Scientist: The target is a response regulator transcription factor from Bacillota, possibly just one domain: MKNDESITFTTNERKFVNKLFYIDKIKNNSNKEILSKREKEVLQVLSQGLSNKEIAENLNISLATVKTHIIKIYSKLNVSSRVQAVEKAKKLSLL

The starting design is a 90-residue minibinder: MSKKKKVKATGPASPLIGYEKDGYVYLTSNLLLSDEDDSDDFARFTSYFKDDDDDEDSIKVKATIFSKGNYDISEAFRLFLKQLAKQYGL

In silico complex, binder last:
Amino acid sequence: MKNDESITFTTNERKFVNKLFYIDKIKNNSNKEILSKREKEVLQVLSQGLSNKEIAENLNISLATVKTHIIKIYSKLNVSSRVQAVEKAKKLSLL
Amino acid sequence: MSKKKKVKATGPASPLIGYEKDGYVYLTSNLLLSDEDDSDDFARFTSYFKDDDDDEDSIKVKATIFSKGNYDISEAFRLFLKQLAKQYGL
């Protein structure tokens, strides 16, 4: 379920976030690969309908690591669910 | 009777993704909201502002919760800022 809200925060909070933007841009300027190798592996197994636990077992990594990879995949593909991630991946020929 | 779920930051916020459109700069990042094994509950935070000299204080932040649970967005944002500060050594 989705809750869309525009939240007004203090000027200091907004400036803090923008400061981090410039730091991140300097460190990660221009990146050709959308997904890392590990993220592609997670996406491949996720597309087979495996649960987070099953993905962790399949790839021999921790459950916390799987969940972290999933949220990075959602960010990089600009999707908000597993179904959307799989659909987007098929559209982009990442599977 | 539904209760608000406690936000539990179990990992770092996703890397910031930035872009520019129509004179605005956008920054976006996702934060996991739950440590439950099969939960992908997350919040997406987008900071945006118009890149001109007229109003430095026009920066806005949008938050969207993607979950079946009921989370407090203000709590999620506070933890997001805490997590970002930790990630970037601030």
């Amino acid at each position: 379920m989705k809750n869309d809200e525009s939240i007004t925060f203090t000027t200091n909070e907004r400036k803090f976030v923008n400061k981090l933007f410039y730091i991140d841009k300097i460190k990660n300027n221009s990146n050709k690969e959308i997904l890392s190798k590990r993220e592609k592996e997670v996406l491949q197994v996720l597309s087979q309908g495996l649960s987070n636990k099953e993905i962790a077992e399949n790839l021999n990594i921790s459950l916390a690591t799987v969940k972290t990879h999933i949220i990075k995949i959602y960010s990089k593909l600009n999707v908000s669910s597993r179904v959307q991630a799989v659909e987007k991946a098929k559209k982009l020929s990442l599977l | 009777m539904s209760k608000k779920k406690k936000v539990k930051a179990t990992g770092p916020a996703s890397p910031l993704i930035g872009y520019e459109k129509d004179g605005y700069v956008y920054l976006t990042s996702n934060l996991l909201l739950s440590d439950e094994d099969d939960s992908d509950d997350f919040a997406r935070f987008t900071s945006y502002f118009k890149d001109d000299d007229d109003d430095e204080d026009s920066i806005k932040v949008k938050a969207t919760i993607f979950s079946k649970g009921n989370y407090d967005i203000s709590e999620a944002f506070r933890l997001f800022l805490k997590q970002l500060a930790k990630q970037y050594g601030l």

Where is the site?

Colleague: It is largely helical, spanning target E13 to K27 and L63 to K76, plus the N-terminal tail and nearby loops. All structures and binding effects here are computed estimates, with no experiment behind them.

Scientist: What does the binder swap F49R, in strand 3, do?

Colleague: The starting design has no reliable pose, so F49 has no assignable partner. The mutant is predicted to bind much more tightly and becomes the reference. R49 lies against target F21, perhaps because arginine can cover a ring while keeping a water-friendly tip.

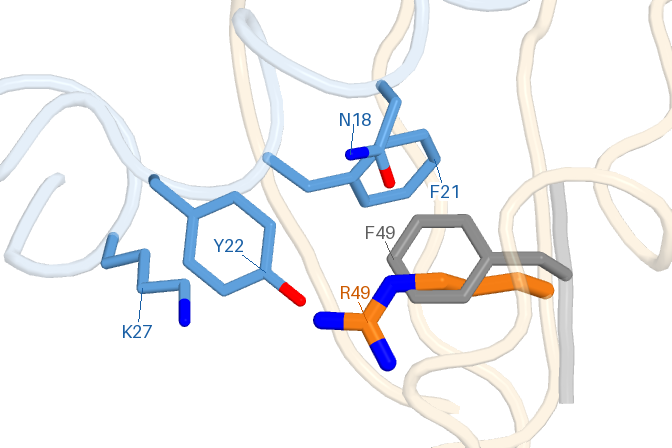
F49R with target N18, F21, Y22 and K27; old side chains are gray, new ones orange and target residues blue. Each close-up shows one of several predicted models, with close polar atoms joined by dashes; only those that persist from model to model count as bonds in the text.

Scientist: Next come D37G, D53S and T64S.

Colleague: Binder loop residue D37 touches target L63, D53 has no steady partner, and T64 hydrogen-bonds to target D4. The modelled interface improves, and all three carry forward. G37 makes a backbone hydrogen bond to target N52, while S64 keeps D4. Removing a charge beside leucine may help, but no swap is isolated.

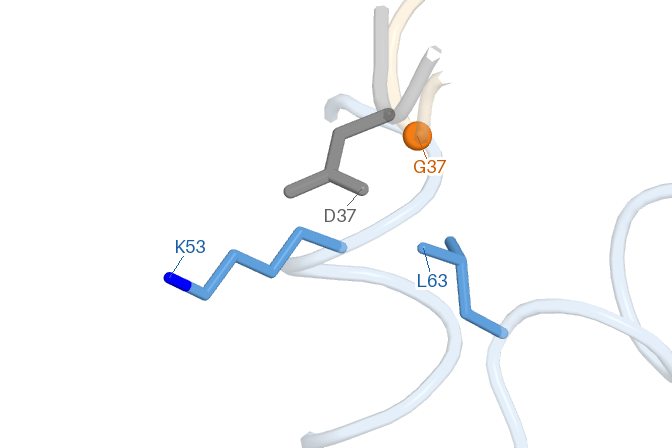
D37G with target K53 and L63.

Scientist: And I59Q, K62H and F77K?

Colleague: Binder I59 contacts target R14, N18 and F21, K62 grazes the tail, and helix residue F77 rests on target I7 and F9. The calculation strongly disfavors this mutant. K77 gains a salt bridge to target E13, but Q59 loses F21. The added polar contacts probably cannot repay weaker hydrophobic packing.

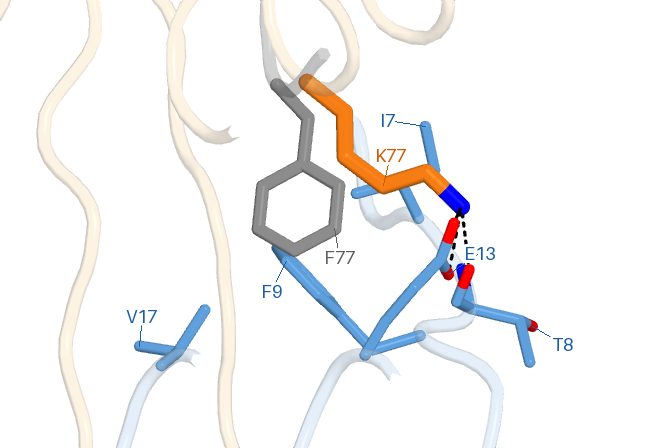
F77K with target I7, T8, F9, E13 and V17.

Scientist: What about G37D, S47A and R49F?

Colleague: Binder G37 bonds to target N52, and S47 touches F21. In this reference, R49 packs against target F21 and Y22 and hydrogen-bonds to N18 and Y22. Binding is predicted to weaken sharply. D37 and A47 keep their partners, whereas F49 has none, making arginine's loss the likeliest cause.

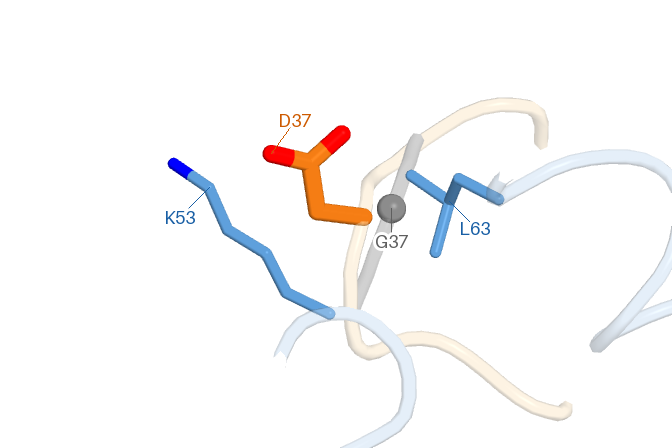
G37D with target K53 and L63.

Scientist: Then L16Y, I65V and A85P?

Colleague: Binder L16 sits on target L20 and I26, I65 brushes M1 and K2, and A85 touches F16. A large drop in affinity is expected, and no dependable pose emerges. Proline may disrupt the binder's helix, or tyrosine may crowd the site.

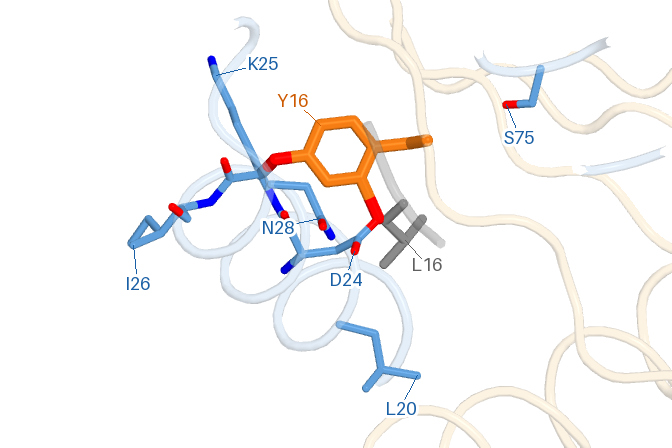
L16Y with target L20, D24, K25, I26, N28 and S75.

Scientist: How do P15L, A63V and Y88I fare?

Colleague: Binder P15 touches target K72, A63 pairs backbones with E5 and touches I7, and Y88 covers I23 and I26. The modelled interface deteriorates severely, leaving the placement uncertain. Altered loop shape or poorer packing could be responsible.

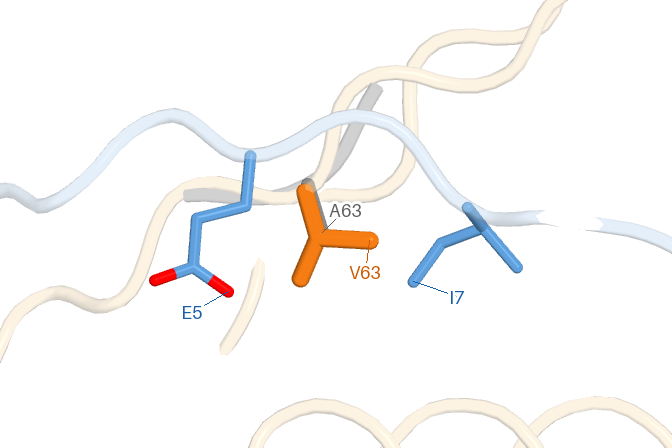
A63V with target E5 and I7.

Scientist: And E36D alone?

Colleague: Binder E36, in a loop, makes a backbone hydrogen bond to target K67. The mutant is predicted to bind more weakly. D36 keeps that bond, and although binder E56 leaves target K15, the contacts offer no clear explanation.

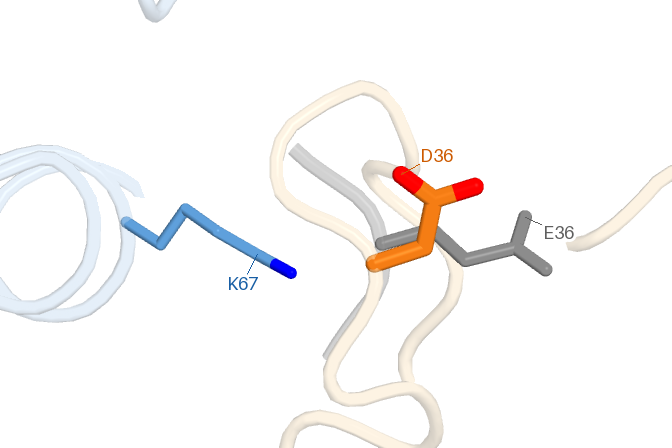
E36D with target K67.

Scientist: What of I59K, F77M and L90M?

Colleague: Binder I59 meets target R14, N18 and F21, F77 covers I7 and F9, and L90 touches F16. This combination is heavily disfavored by the calculation and cannot be placed reliably. Flexible replacements may fit these hydrophobic surfaces less well.

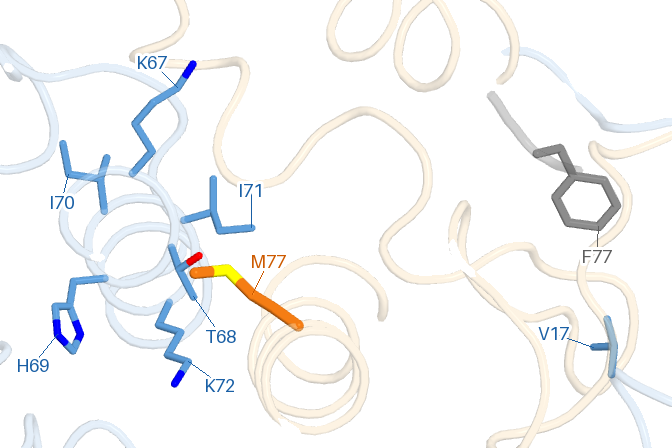
F77M, overlaid on the reference pose, with target V17 and K67 through K72.

Scientist: Now G18S, R49W and L84N?

Colleague: Binder G18 skims target I26 and S30, R49 engages N18, F21 and Y22, and L84 packs against F16 and L20. The swaps are expected to reduce affinity greatly. With no trustworthy pose, I can only suspect the missing arginine and a polar residue facing a greasy patch.

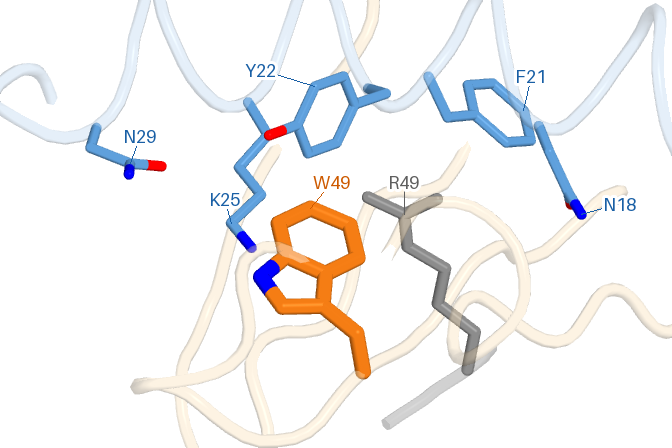
R49W with target N18, F21, Y22, K25 and N29.

Scientist: What happens with G18P, S34D and D51K?

Colleague: Binder G18 again only skims the target, S34 makes a backbone hydrogen bond to target K67, and D51 has no regular partner. These are predicted to strengthen binding, giving a new reference. P18 touches target K27, D34 keeps K67, and K51 stays free. Nearby, binder G37 now bonds to K67, and D38 to N52 and K53. Proline's stiffness or a better-seated loop may contribute; the credit is shared.

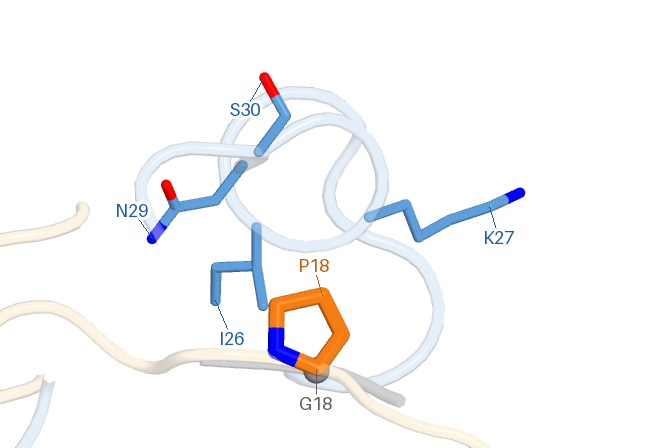
G18P with target I26, K27, N29 and S30.

Scientist: And D34G by itself?

Colleague: Binder D34 holds target K67 through a backbone hydrogen bond. The calculation disfavors the swap. G34 loses steady contact. Since serine and aspartate both support the bond, glycine may leave this part of the loop too mobile.

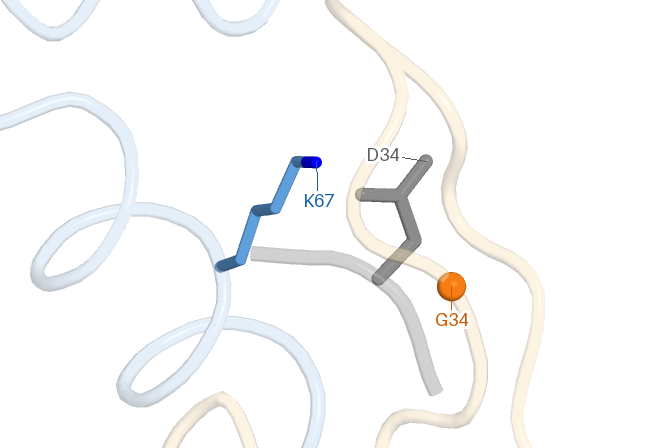
D34G with target K67.

Scientist: How about L16V, D35E and R49Q?

Colleague: Binder L16 contacts target L20, I26 and N29, D35 touches A64, and R49 lies on F21 while hydrogen-bonding to Y22. Predicted binding is far weaker. V16 retains only I26, E35 barely reaches the target, and Q49 loses Y22. Shortening the side chains at 16 and 49 could cost reach.

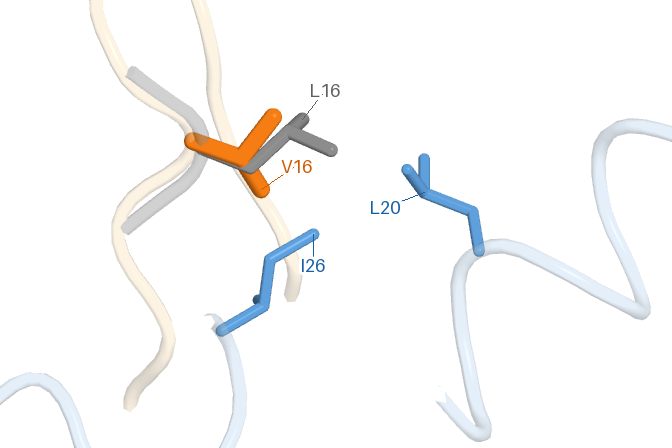
L16V with target L20 and I26.

Scientist: What does R49Q do alone?

Colleague: It replaces the same arginine on target F21 and Y22, and the modelled interface deteriorates greatly. Q49 keeps F21 but misses Y22, and binder I17 leaves target S75 and K76. This swap suffices for a large loss, suggesting that arginine's length and charged tip matter.

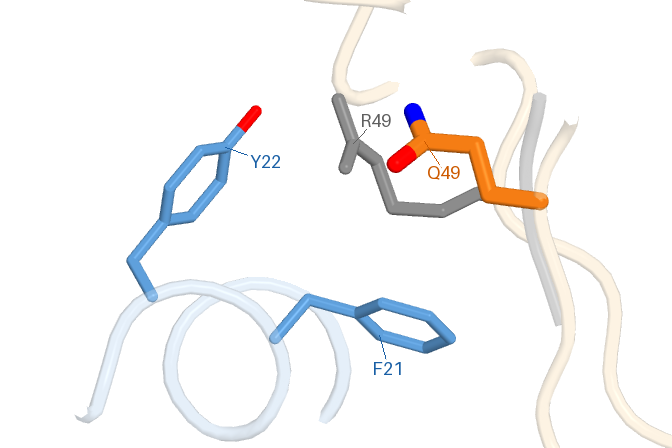
R49Q with target F21 and Y22.

Scientist: And R49M with D54S and F66Q?

Colleague: Besides R49's hold on F21 and Y22, binder F66 packs against target M1 and S80; D54 has no stable contact. Affinity is expected to fall steeply. M49 preserves F21 without the Y22 bond, and Q66 shifts to target K2. Touching F21 again seems insufficient, though losing the ring at 66 may also count.

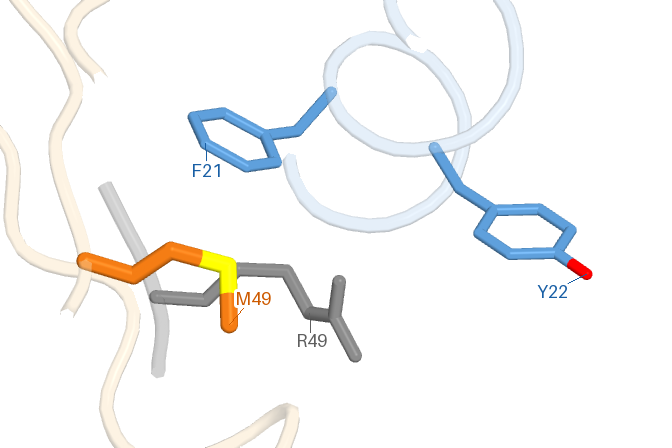
R49M with target F21 and Y22.

Scientist: Consider L27M, S67E and L81Y.

Colleague: Binder L27, in strand 2, sits on target L20, F21 and I26, S67 grazes M1, and helix residue L81 touches E13 and F16. The mutant is predicted to bind much more weakly. All three keep their partners, so the contacts explain little; the finer fit may suffer.

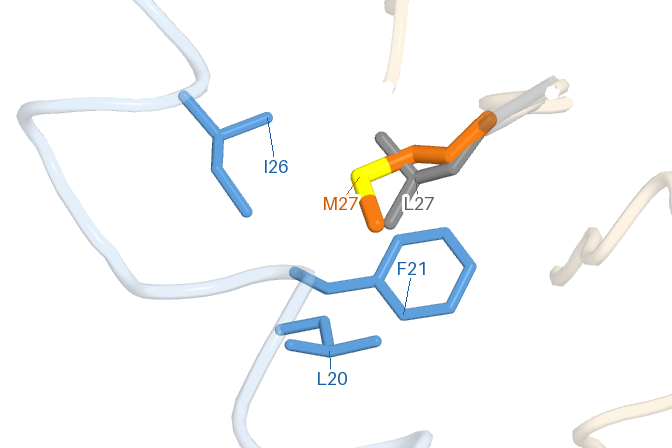
L27M with target L20, F21 and I26.

Scientist: What about S14D, L27F and T28Q?

Colleague: Binder S14 touches target K72, L27 occupies the L20, F21 and I26 patch, and T28 lacks a steady partner. The calculation strongly disfavors them and finds no convincing pose. Phenylalanine might crowd the patch, but its effect is not separable.

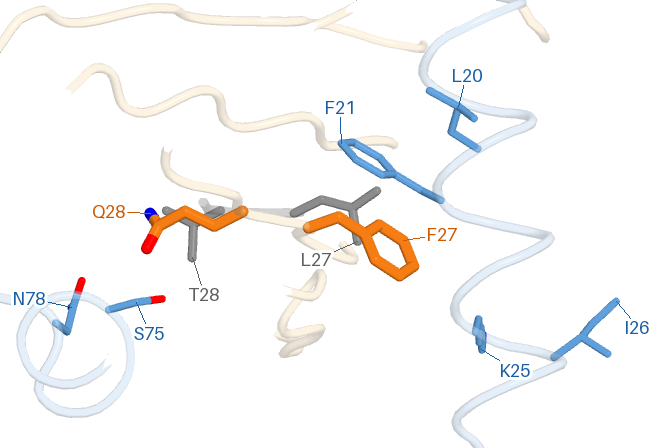
L27F and T28Q with target L20, F21, K25, I26, S75 and N78.

Scientist: And D38P, D57A and L90K?

Colleague: Binder D38 hydrogen-bonds to target N52 and K53, D57 makes a backbone bond to R14, and L90 covers F16 and I23. The swaps are predicted to weaken binding. A57 keeps its bond, but P38 merely brushes target K67, and K90 loses contact. Proline lacks both a backbone NH and a carboxylate, and lysine suits hydrophobic surfaces poorly, so either could contribute.

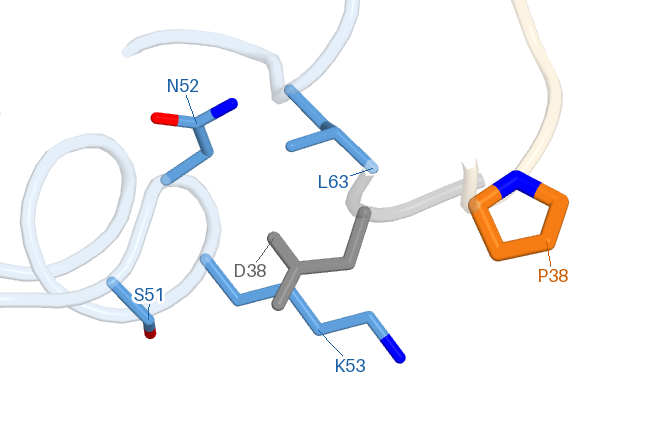
D38P with target S51, N52, K53 and L63.

Scientist: Which design comes out best?

Colleague: The one carrying G18P, S34D, D37G, F49R, D51K, D53S and T64S. It has a confidently modelled interface and is predicted to bind far more tightly than the start: MSKKKKVKATGPASPLIPYEKDGYVYLTSNLLLDDEGDSDDFARFTSYRKKDSDDEDSIKVKASIFSKGNYDISEAFRLFLKQLAKQYGL

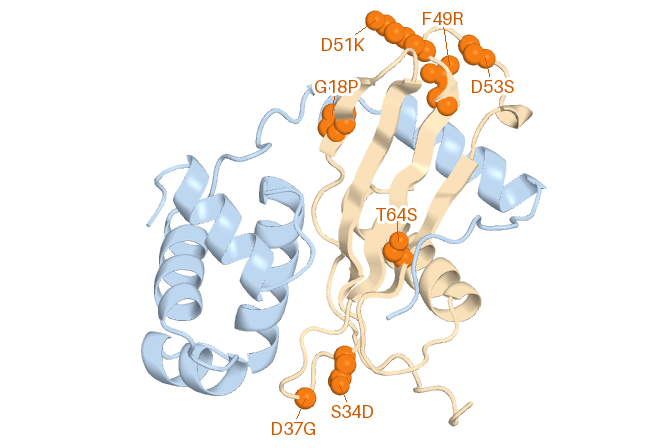
The final complex, with the target pale blue, the binder pale orange and side chains differing from the start as orange spheres.

Scientist: So what does this target want from a binder?

Colleague: Most clearly, the predictions favor arginine at binder 49, against target F21 and Y22. They also favor hydrophobic coverage: binder L16 and L27 on target L20 and I26, L81, L84 and L90 on F16, and F77 on I7 and F9, although that evidence comes from combined swaps.

In the modelled interface, binder V61 and A63 pair backbones with the target's tail, while the acidic loop from 34 to 40 hydrogen-bonds to target N52, K53 and K67, with binder D40 forming a salt bridge to target R82.

The calculations argue against replacing R49, putting glycine at 34 or shortening E36, and, less directly, against proline at 38 or 85 and polar residues on the hydrophobic patches.